Engineer: The target is a putative bacterial endonuclease containing a URI domain. The site spans a helix, nearby strands and their connecting loops, and the binder is a 124-residue nanobody.

Target sequence: MAAMAAAKSDVWFVYVARCADRTLYTGIARDVATRIAQHDAGKGARYTRGRGPLVVCAVRRCKSKTEALRLEIAVKKLPREEKEVLHDARRFRALARKLESERTQPKARARSKMKA

Starting nanobody: EVQLVESGGGLVQPGGSLRLSCAASGFTSGNVIYSWVRQAPGKGLEWVAVITESNGYTFYVDSVKGRFTISRDNAKKSLYLQMNSLRAEDTAVYYCARKEFKITDDTVEDREVRGQGTLVTVSS

Predicted starting complex, target first:
Amino acid sequence: MAAMAAAKSDVWFVYVARCADRTLYTGIARDVATRIAQHDAGKGARYTRGRGPLVVCAVRRCKSKTEALRLEIAVKKLPREEKEVLHDARRFRALARKLESERTQPKARARSKMKA
Amino acid sequence: EVQLVESGGGLVQPGGSLRLSCAASGFTSGNVIYSWVRQAPGKGLEWVAVITESNGYTFYVDSVKGRFTISRDNAKKSLYLQMNSLRAEDTAVYYCARKEFKITDDTVEDREVRGQGTLVTVSS
Repeated sequence: MAAMAAAKSDVWFVYVARCADRTLYTGIARDVATRIAQHDAGKGARYTRGRGPLVVCAVRRCKSKTEALRLEIAVKKLPREEKEVLHDARRFRALARKLESERTQPKARARSKMKA
Repeated sequence: EVQLVESGGGLVQPGGSLRLSCAASGFTSGNVIYSWVRQAPGKGLEWVAVITESNGYTFYVDSVKGRFTISRDNAKKSLYLQMNSLRAEDTAVYYCARKEFKITDDTVEDREVRGQGTLVTVSS
């Protein structure tokens, strides 16, 4: 019971939204609809104020806030071109899985760093 | 297909009140946002008030806080905007908008429908 309730209450989404001026905004929320309503009303973030309406282009369900924050950071670092393809759920999922693999497999991560 | 029809606009004196209505065919519960948006003459669109269907959470632009109230009535499939203490700067065409999110696994569909608008004129 407690584990089921905790798992349900821990669900977070990473979302990518297109602003009215066509810029992309990345954020996290437990309730995407509520968060977009905040942005549209000018109560969300300074970056999005005056840039409504926001159209959600991509979402990714995460099992925890920590996972969502890590994925949000990774998405924000992407070039615009790479953010634009996240509407394809397969690409968003691949990014998330790559980040999880790098967290649990330090050897693969260290080798990737050496090649940079 | 969702269609939205606004009504209740008109001419009113400063300090007066109006109640806007929006009839929505296909008014459903779910992951939906309802909004009132206005466009003053020669200006861009401004989101005035929003209400989320899932939990009834409401937001207002600062210029209308305490004066305007957004509400919905599921039985009548209607959205309302109660506008009190009206000012000349509230003069605009007011639109009702509905945004629906369908999230399936990692897929999102974001649809927005807007009505034709109803004119509110606040003038002496």

Analyst: Every structure here, and every gain, loss or tie, is a computational estimate rather than a measurement. Numbering is sequential along each chain, with no antibody scheme. Each candidate is built on and compared with the parent, the best design so far.

Engineer: The starting nanobody has no reliable pose, so its CDR2 residue Thr52 has no assignable contacts. Does Thr52Val weaken or strengthen the predicted grip?

Analyst: It greatly strengthens the predicted grip, and this candidate becomes the parent. A defined pose appears, with Val52 against target Thr34. Replacing a hydroxyl with a methyl may make this position easier to bury.

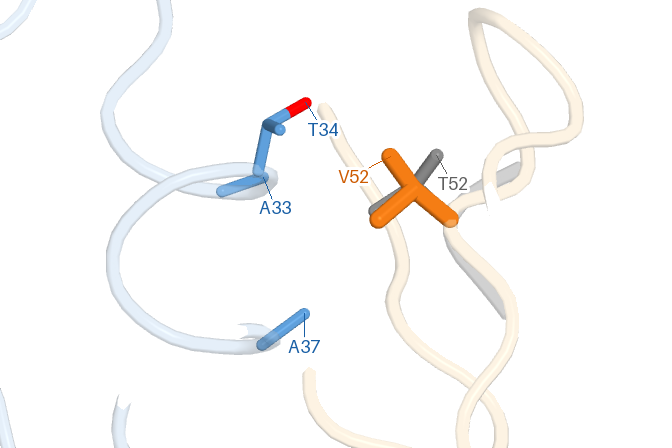
Thr52Val beside target Ala33, Thr34 and Ala37, with the old side chain gray, the new one orange and target residues blue. Here and below, any dashes link polar atoms that lie close in one sampled model; a bond that most other predictions lack is treated as absent in the text.

Engineer: In CDR1, Asn31 touches target Ala33. In CDR3, Asp110 lies against target Val55 and Val56, hydrogen bonding to the latter's backbone. How would you classify Asn31Arg+Asp110Val?

Analyst: Strongly detrimental to predicted affinity. No dependable pose remains. Valine's side chain cannot hydrogen bond, and arginine may crowd the helix, but either mutation could be responsible.

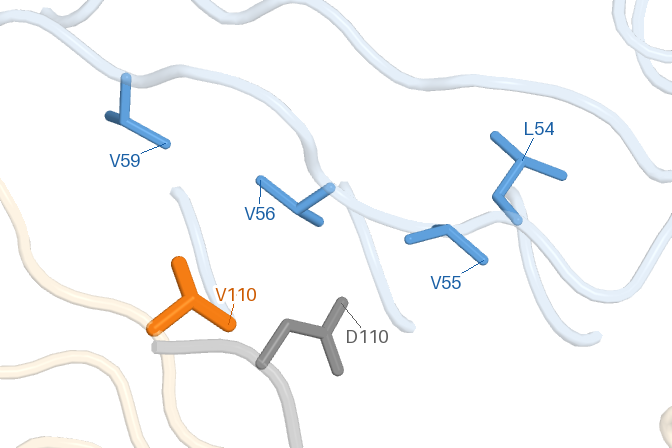
Asp110Val with target Leu54, Val55, Val56 and Val59.

Engineer: Phe59 in CDR2 rests on Thr34, Ala37 and Gln38 of the target helix. Is Phe59Asp expected to bind more strongly?

Analyst: No, it is predicted to be weaker. Asp59 shifts to target Ala41 and Lys43, forming a salt bridge with the lysine, while binder Tyr60 loses its backbone hydrogen bond to that residue. The charge pair apparently cannot replace a ring covering the helix.

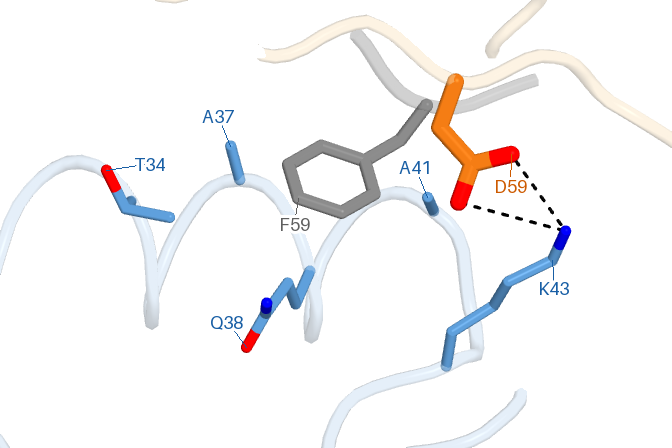
Phe59Asp with target Thr34, Ala37, Gln38, Ala41 and Lys43.

Engineer: Val108 in CDR3 lies along the target strand from Val56 to Val59. What does Val108Tyr do to the bound state?

Analyst: The modelled bound state is greatly destabilised. Tyr108 reaches only target Val56 and Val59, and polar links to target Lys43 and Leu54 disappear elsewhere. The ring is probably too large to sit close against the strand.

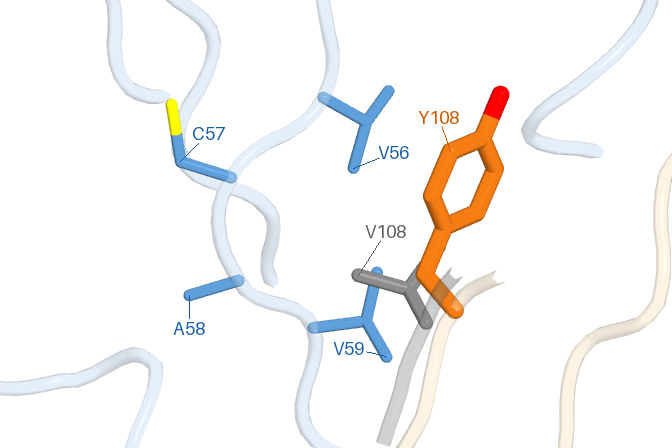
Val108Tyr with target Val56, Cys57, Ala58 and Val59.

Engineer: Binder Asn31 still meets target Ala33, and binder Asp110 meets target Val55 and Val56. Does Asn31Asp+Asp110Gln make a better or worse predicted binder?

Analyst: A better one, as computed, and it becomes the parent. Asp31 stays on target Ala33, while Gln110 hydrogen bonds to the target backbone at both Leu54 and Val56. Binder Lys99 gains a salt bridge with target Asp40, and binder Asp105 a backbone hydrogen bond with target Arg61. Glutamine's longer reach and donor group plausibly suit exposed backbone, though neither mutation is tested alone.

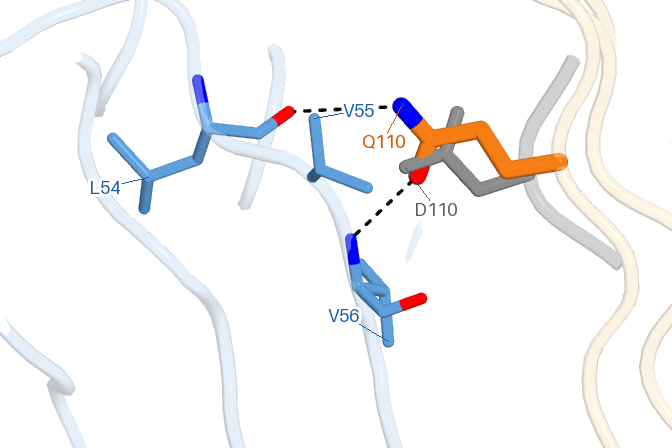
Asp110Gln with target Leu54, Val55 and Val56.

Engineer: In this parent, Phe59 also covers target Thr34, Ala37 and Gln38. Does Phe59Asp tighten or loosen the modelled grip here?

Analyst: It loosens the modelled grip. Asp59 again pairs with target Lys43, but binder Asp62 loses its own bridge to that lysine, and binder Lys65 brings a like charge close. The mutation seems to trade one salt bridge for another while sacrificing the ring.

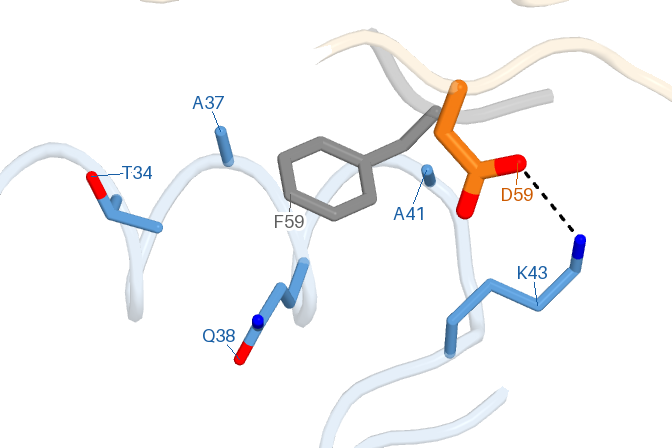
Phe59Asp near target Thr34, Ala37, Gln38 and Lys43.

Engineer: Phe59Ile+Thr104Asp changes that same helix contact, plus a CDR3 threonine that only grazes target Phe13 and Val59. Is it enhancing, neutral or detrimental?

Analyst: Severely detrimental to computed affinity. Ile59 moves to target Gln38, Ala41 and Lys43, binder Tyr60 loses its hydrogen bond, and Asp104 remains peripheral. Poorer helix coverage is a plausible cause, but the added charge could contribute.

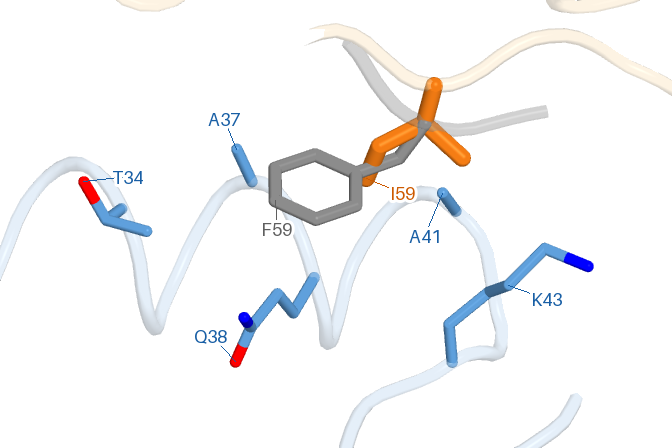
Phe59Ile with target Thr34, Ala37, Gln38, Ala41 and Lys43.

Engineer: Phe101 in CDR3 contacts target Ala33, Ile36 and Val56. Is Phe101Tyr predicted to be a stronger binder?

Analyst: No, it is expected to be weaker. Tyr101 keeps those partners, but binder Ile33 loses touch with target Ile36. This nonpolar patch may accommodate the added hydroxyl poorly.

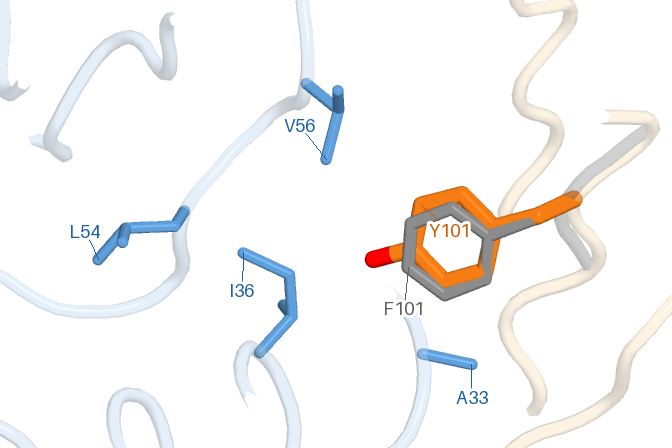
Phe101Tyr with target Ala33, Ile36, Leu54 and Val56.

Engineer: Phe59Leu+Phe101Leu replaces both rings, the first on target Thr34, Ala37 and Gln38, the second on target Ala33, Ile36 and Val56. How does the bound state respond?

Analyst: Its predicted stability is essentially unaltered, so the parent stays. Leu59 moves to target Gln38, Ala41 and Lys43, and Leu101 keeps target Ala33 and Val56. Binder Tyr57 gains a hydrogen bond to target Gln38 as binder Tyr60 loses its own to target Lys43. Both mutations may be tolerated, or their effects may cancel.

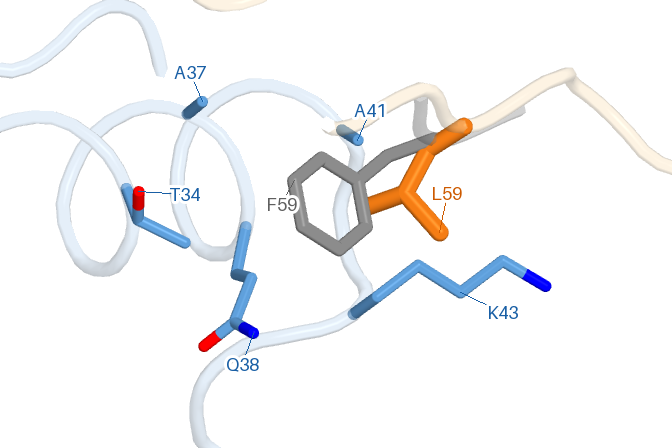
Phe59Leu with target Thr34, Ala37, Gln38, Ala41 and Lys43.

Engineer: Back to binder Val108, lying along target Val56 to Val59. Is Val108Asp expected to make a better or worse binder?

Analyst: A far worse one in the prediction, with no trustworthy pose. Burying a carboxylate against this largely nonpolar stretch is probably costly.

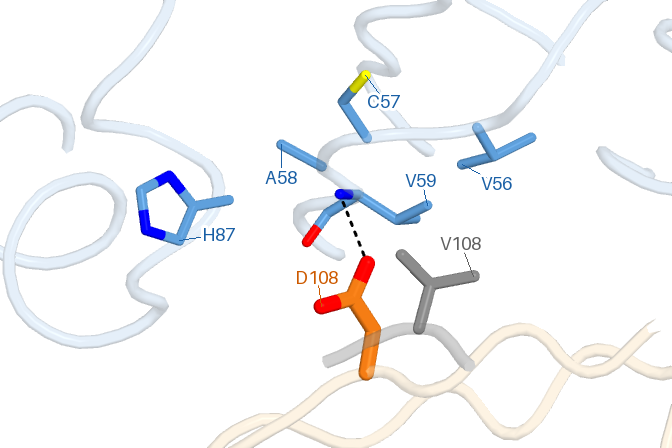
Val108Asp with target Val56 to Val59 and His87.

Engineer: Val108Asn puts an uncharged amide at that same strand contact. Does it weaken or strengthen the computed grip?

Analyst: It sharply weakens the computed grip. Asn108 hydrogen bonds to the backbone of target Val59 but gives up the other three strand residues. So charge is unlikely to be the whole problem, and a compact hydrophobic shape appears to matter.

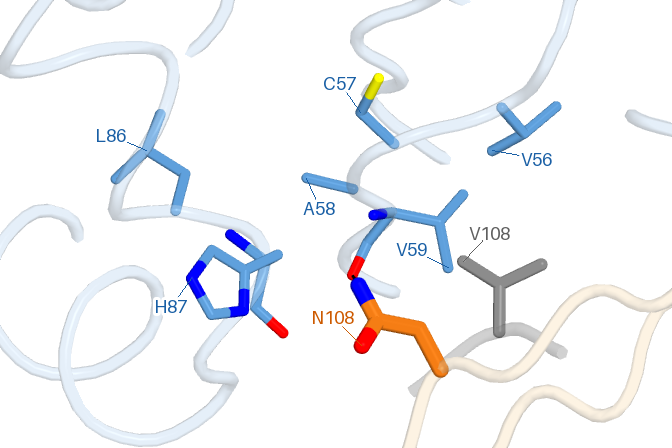
Val108Asn with target Val56 to Val59, Leu86 and His87.

Engineer: Ile33 in CDR1 sits on target Ala33, Ile36 and Ala37. Asp106 in CDR3 touches target Ala89 and forms a salt bridge with target Arg93. How would you classify Ile33Arg+Asp106Ile?

Analyst: Highly detrimental to expected affinity, and the candidate cannot be placed with confidence. One mutation brings a long charged side chain to a nonpolar patch and the other removes a charge pair, so either could do the damage.

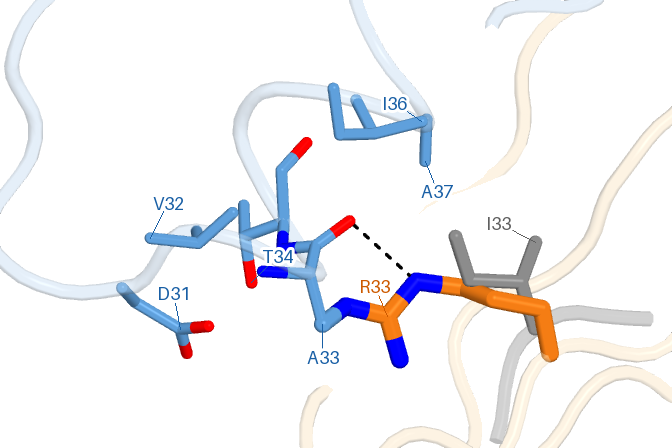
Ile33Arg with target Ala33, Ile36, Ala37 and their neighbours.

Engineer: Thr107 in CDR3 just brushes target Val59. Is Thr107Ser modelled as a stronger binder?

Analyst: No, it is predicted to bind about as well, and the parent is kept. Ser107 makes the same glancing contact, so the missing methyl probably contributes little.

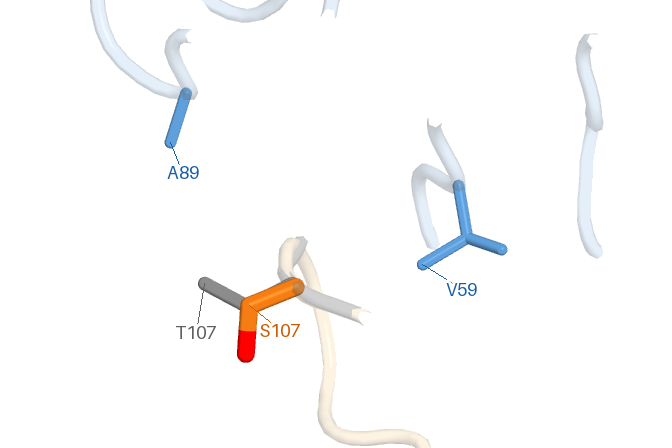
Thr107Ser with target Val59 and Ala89.

Engineer: Lys99 in CDR3 pairs with target Asp40 and hydrogen bonds to the backbone of target Leu54, while binder Thr104 skims target Phe13 and Val59. How does Lys99Arg+Thr104Ser affect the bound state?

Analyst: The computed bound state is destabilised. Both new residues keep the old contacts, which leaves the loss largely unexplained. Binder Lys65 does approach target Lys43, possibly adding repulsion.

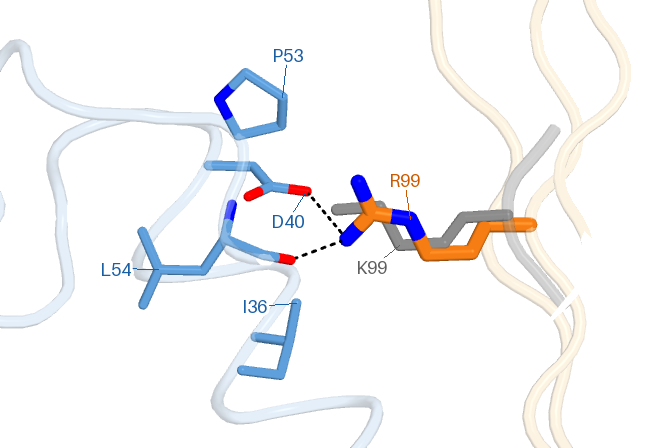
Lys99Arg with target Ile36, Asp40, Pro53 and Leu54.

Engineer: Ile103 in CDR3 leans on target Phe13 and Val32, and binder Val108 on target Val56 to Val59. Does Ile103Gln+Val108Tyr give a better or worse predicted binder?

Analyst: A much worse predicted binder. Gln103 finds no consistent partner, and Tyr108 retains only target Val59. Val108Tyr alone is very damaging in an earlier parent, so it may account for much of this, leaving the cost of Ile103Gln uncertain.

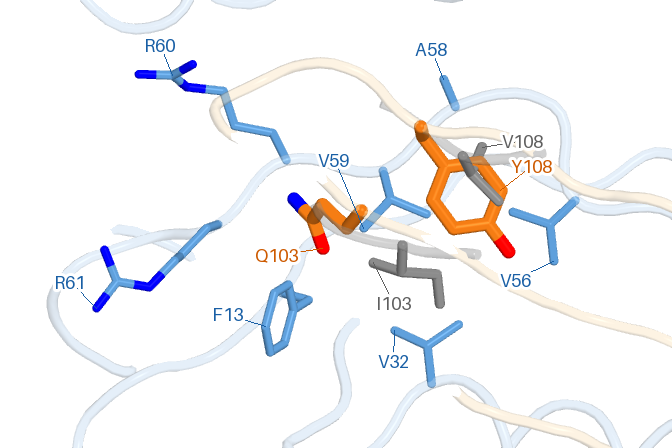
Ile103Gln+Val108Tyr with target Phe13, Val32, Val56, Val59 and nearby strand residues.

Engineer: Binder Ile33 covers target Ala33, Ile36 and Ala37. Does Ile33Leu strengthen or weaken the predicted grip?

Analyst: Neither. The predicted grip is essentially unchanged, and the parent stays. Leu33 meets the same three residues, suggesting that a nonpolar side chain of this size matters more than its branching.

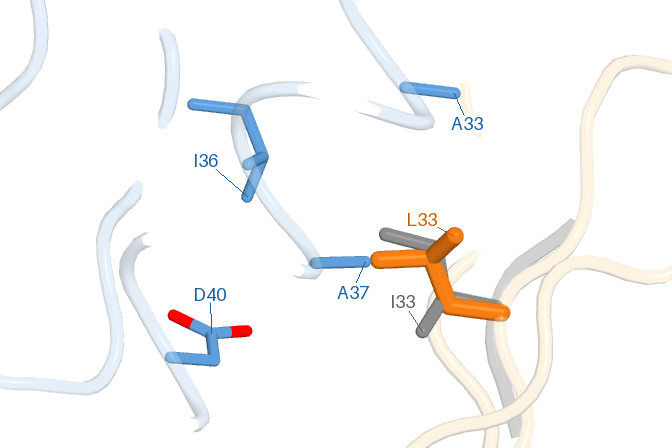
Ile33Leu with target Ala33, Ile36, Ala37 and Asp40.

Engineer: Binder Phe101 lies against target Ala33, Ile36 and Val56. Is Phe101Ile enhancing, neutral or detrimental?

Analyst: Enhancing for predicted affinity, and this candidate becomes the parent. Ile101 itself touches only target Ile36. Binder Val50 now reaches target Ala41, binder Ile103 reaches target Val59, and binder Asp106 hydrogen bonds to the backbone of target Arg61. Meanwhile, binder Val52 and Asp105 lose their contacts. The smaller side chain may let the loops settle more favourably, although the contacts alone do not establish that.

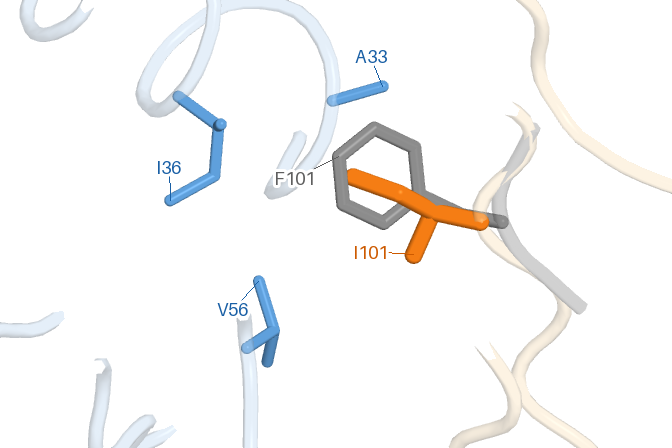
Phe101Ile with target Ala33, Ile36 and Val56.

Engineer: Which design ranks highest overall?

Analyst: The one carrying Asn31Asp+Thr52Val+Phe101Ile+Asp110Gln. It ranks far above the start and has a confidently predicted interface.

Its sequence is: EVQLVESGGGLVQPGGSLRLSCAASGFTSGDVIYSWVRQAPGKGLEWVAVIVESNGYTFYVDSVKGRFTISRDNAKKSLYLQMNSLRAEDTAVYYCARKEIKITDDTVEQREVRGQGTLVTVSS

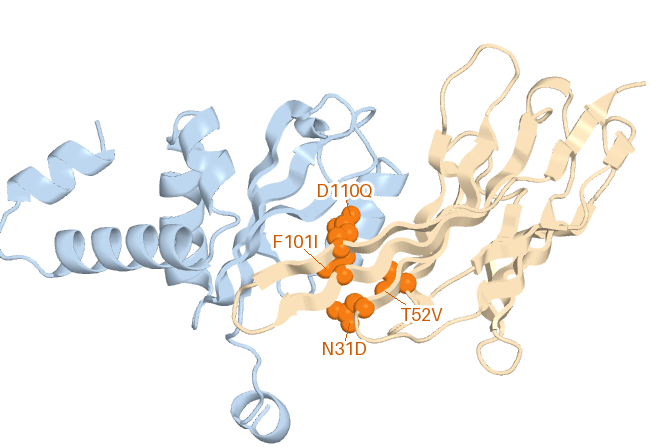
The whole final complex, with the target pale blue, the binder pale orange and side chains that differ from the start as orange spheres.

Engineer: What does this target want from a binder?

Analyst: The predictions favour nonpolar coverage of both helix and strand. On the helix, binder position 33 accepts isoleucine or leucine, and position 101 prefers isoleucine to phenylalanine, with tyrosine behind both. Phenylalanine suits position 59, where leucine holds level only as part of a double mutation. On the strand, compact Val108 far outranks tyrosine, aspartate and asparagine, and binder Ile103 adds nearby packing. Valine is strongly preferred to threonine at binder position 52, even though its direct contact does not persist.

Polar contacts surround that core. Binder Lys99 pairs with target Asp40, binder Asp106 with target Arg60, and binder Gln110 bonds to the target backbone at Leu54 and Val56. The framework takes part too, with Tyr60 and Asp62 engaging target Lys43, and Trp47 resting on target Asp40 and Pro53.

The predictions argue against bulk or polarity at binder position 108, a ring hydroxyl at 101 and aspartate at 59. Arginine at 31, 33 or 99 deserves caution, though each appears only in a pair. At positions 59 and 108, a new salt bridge or hydrogen bond does not appear to repay the nonpolar packing it displaces.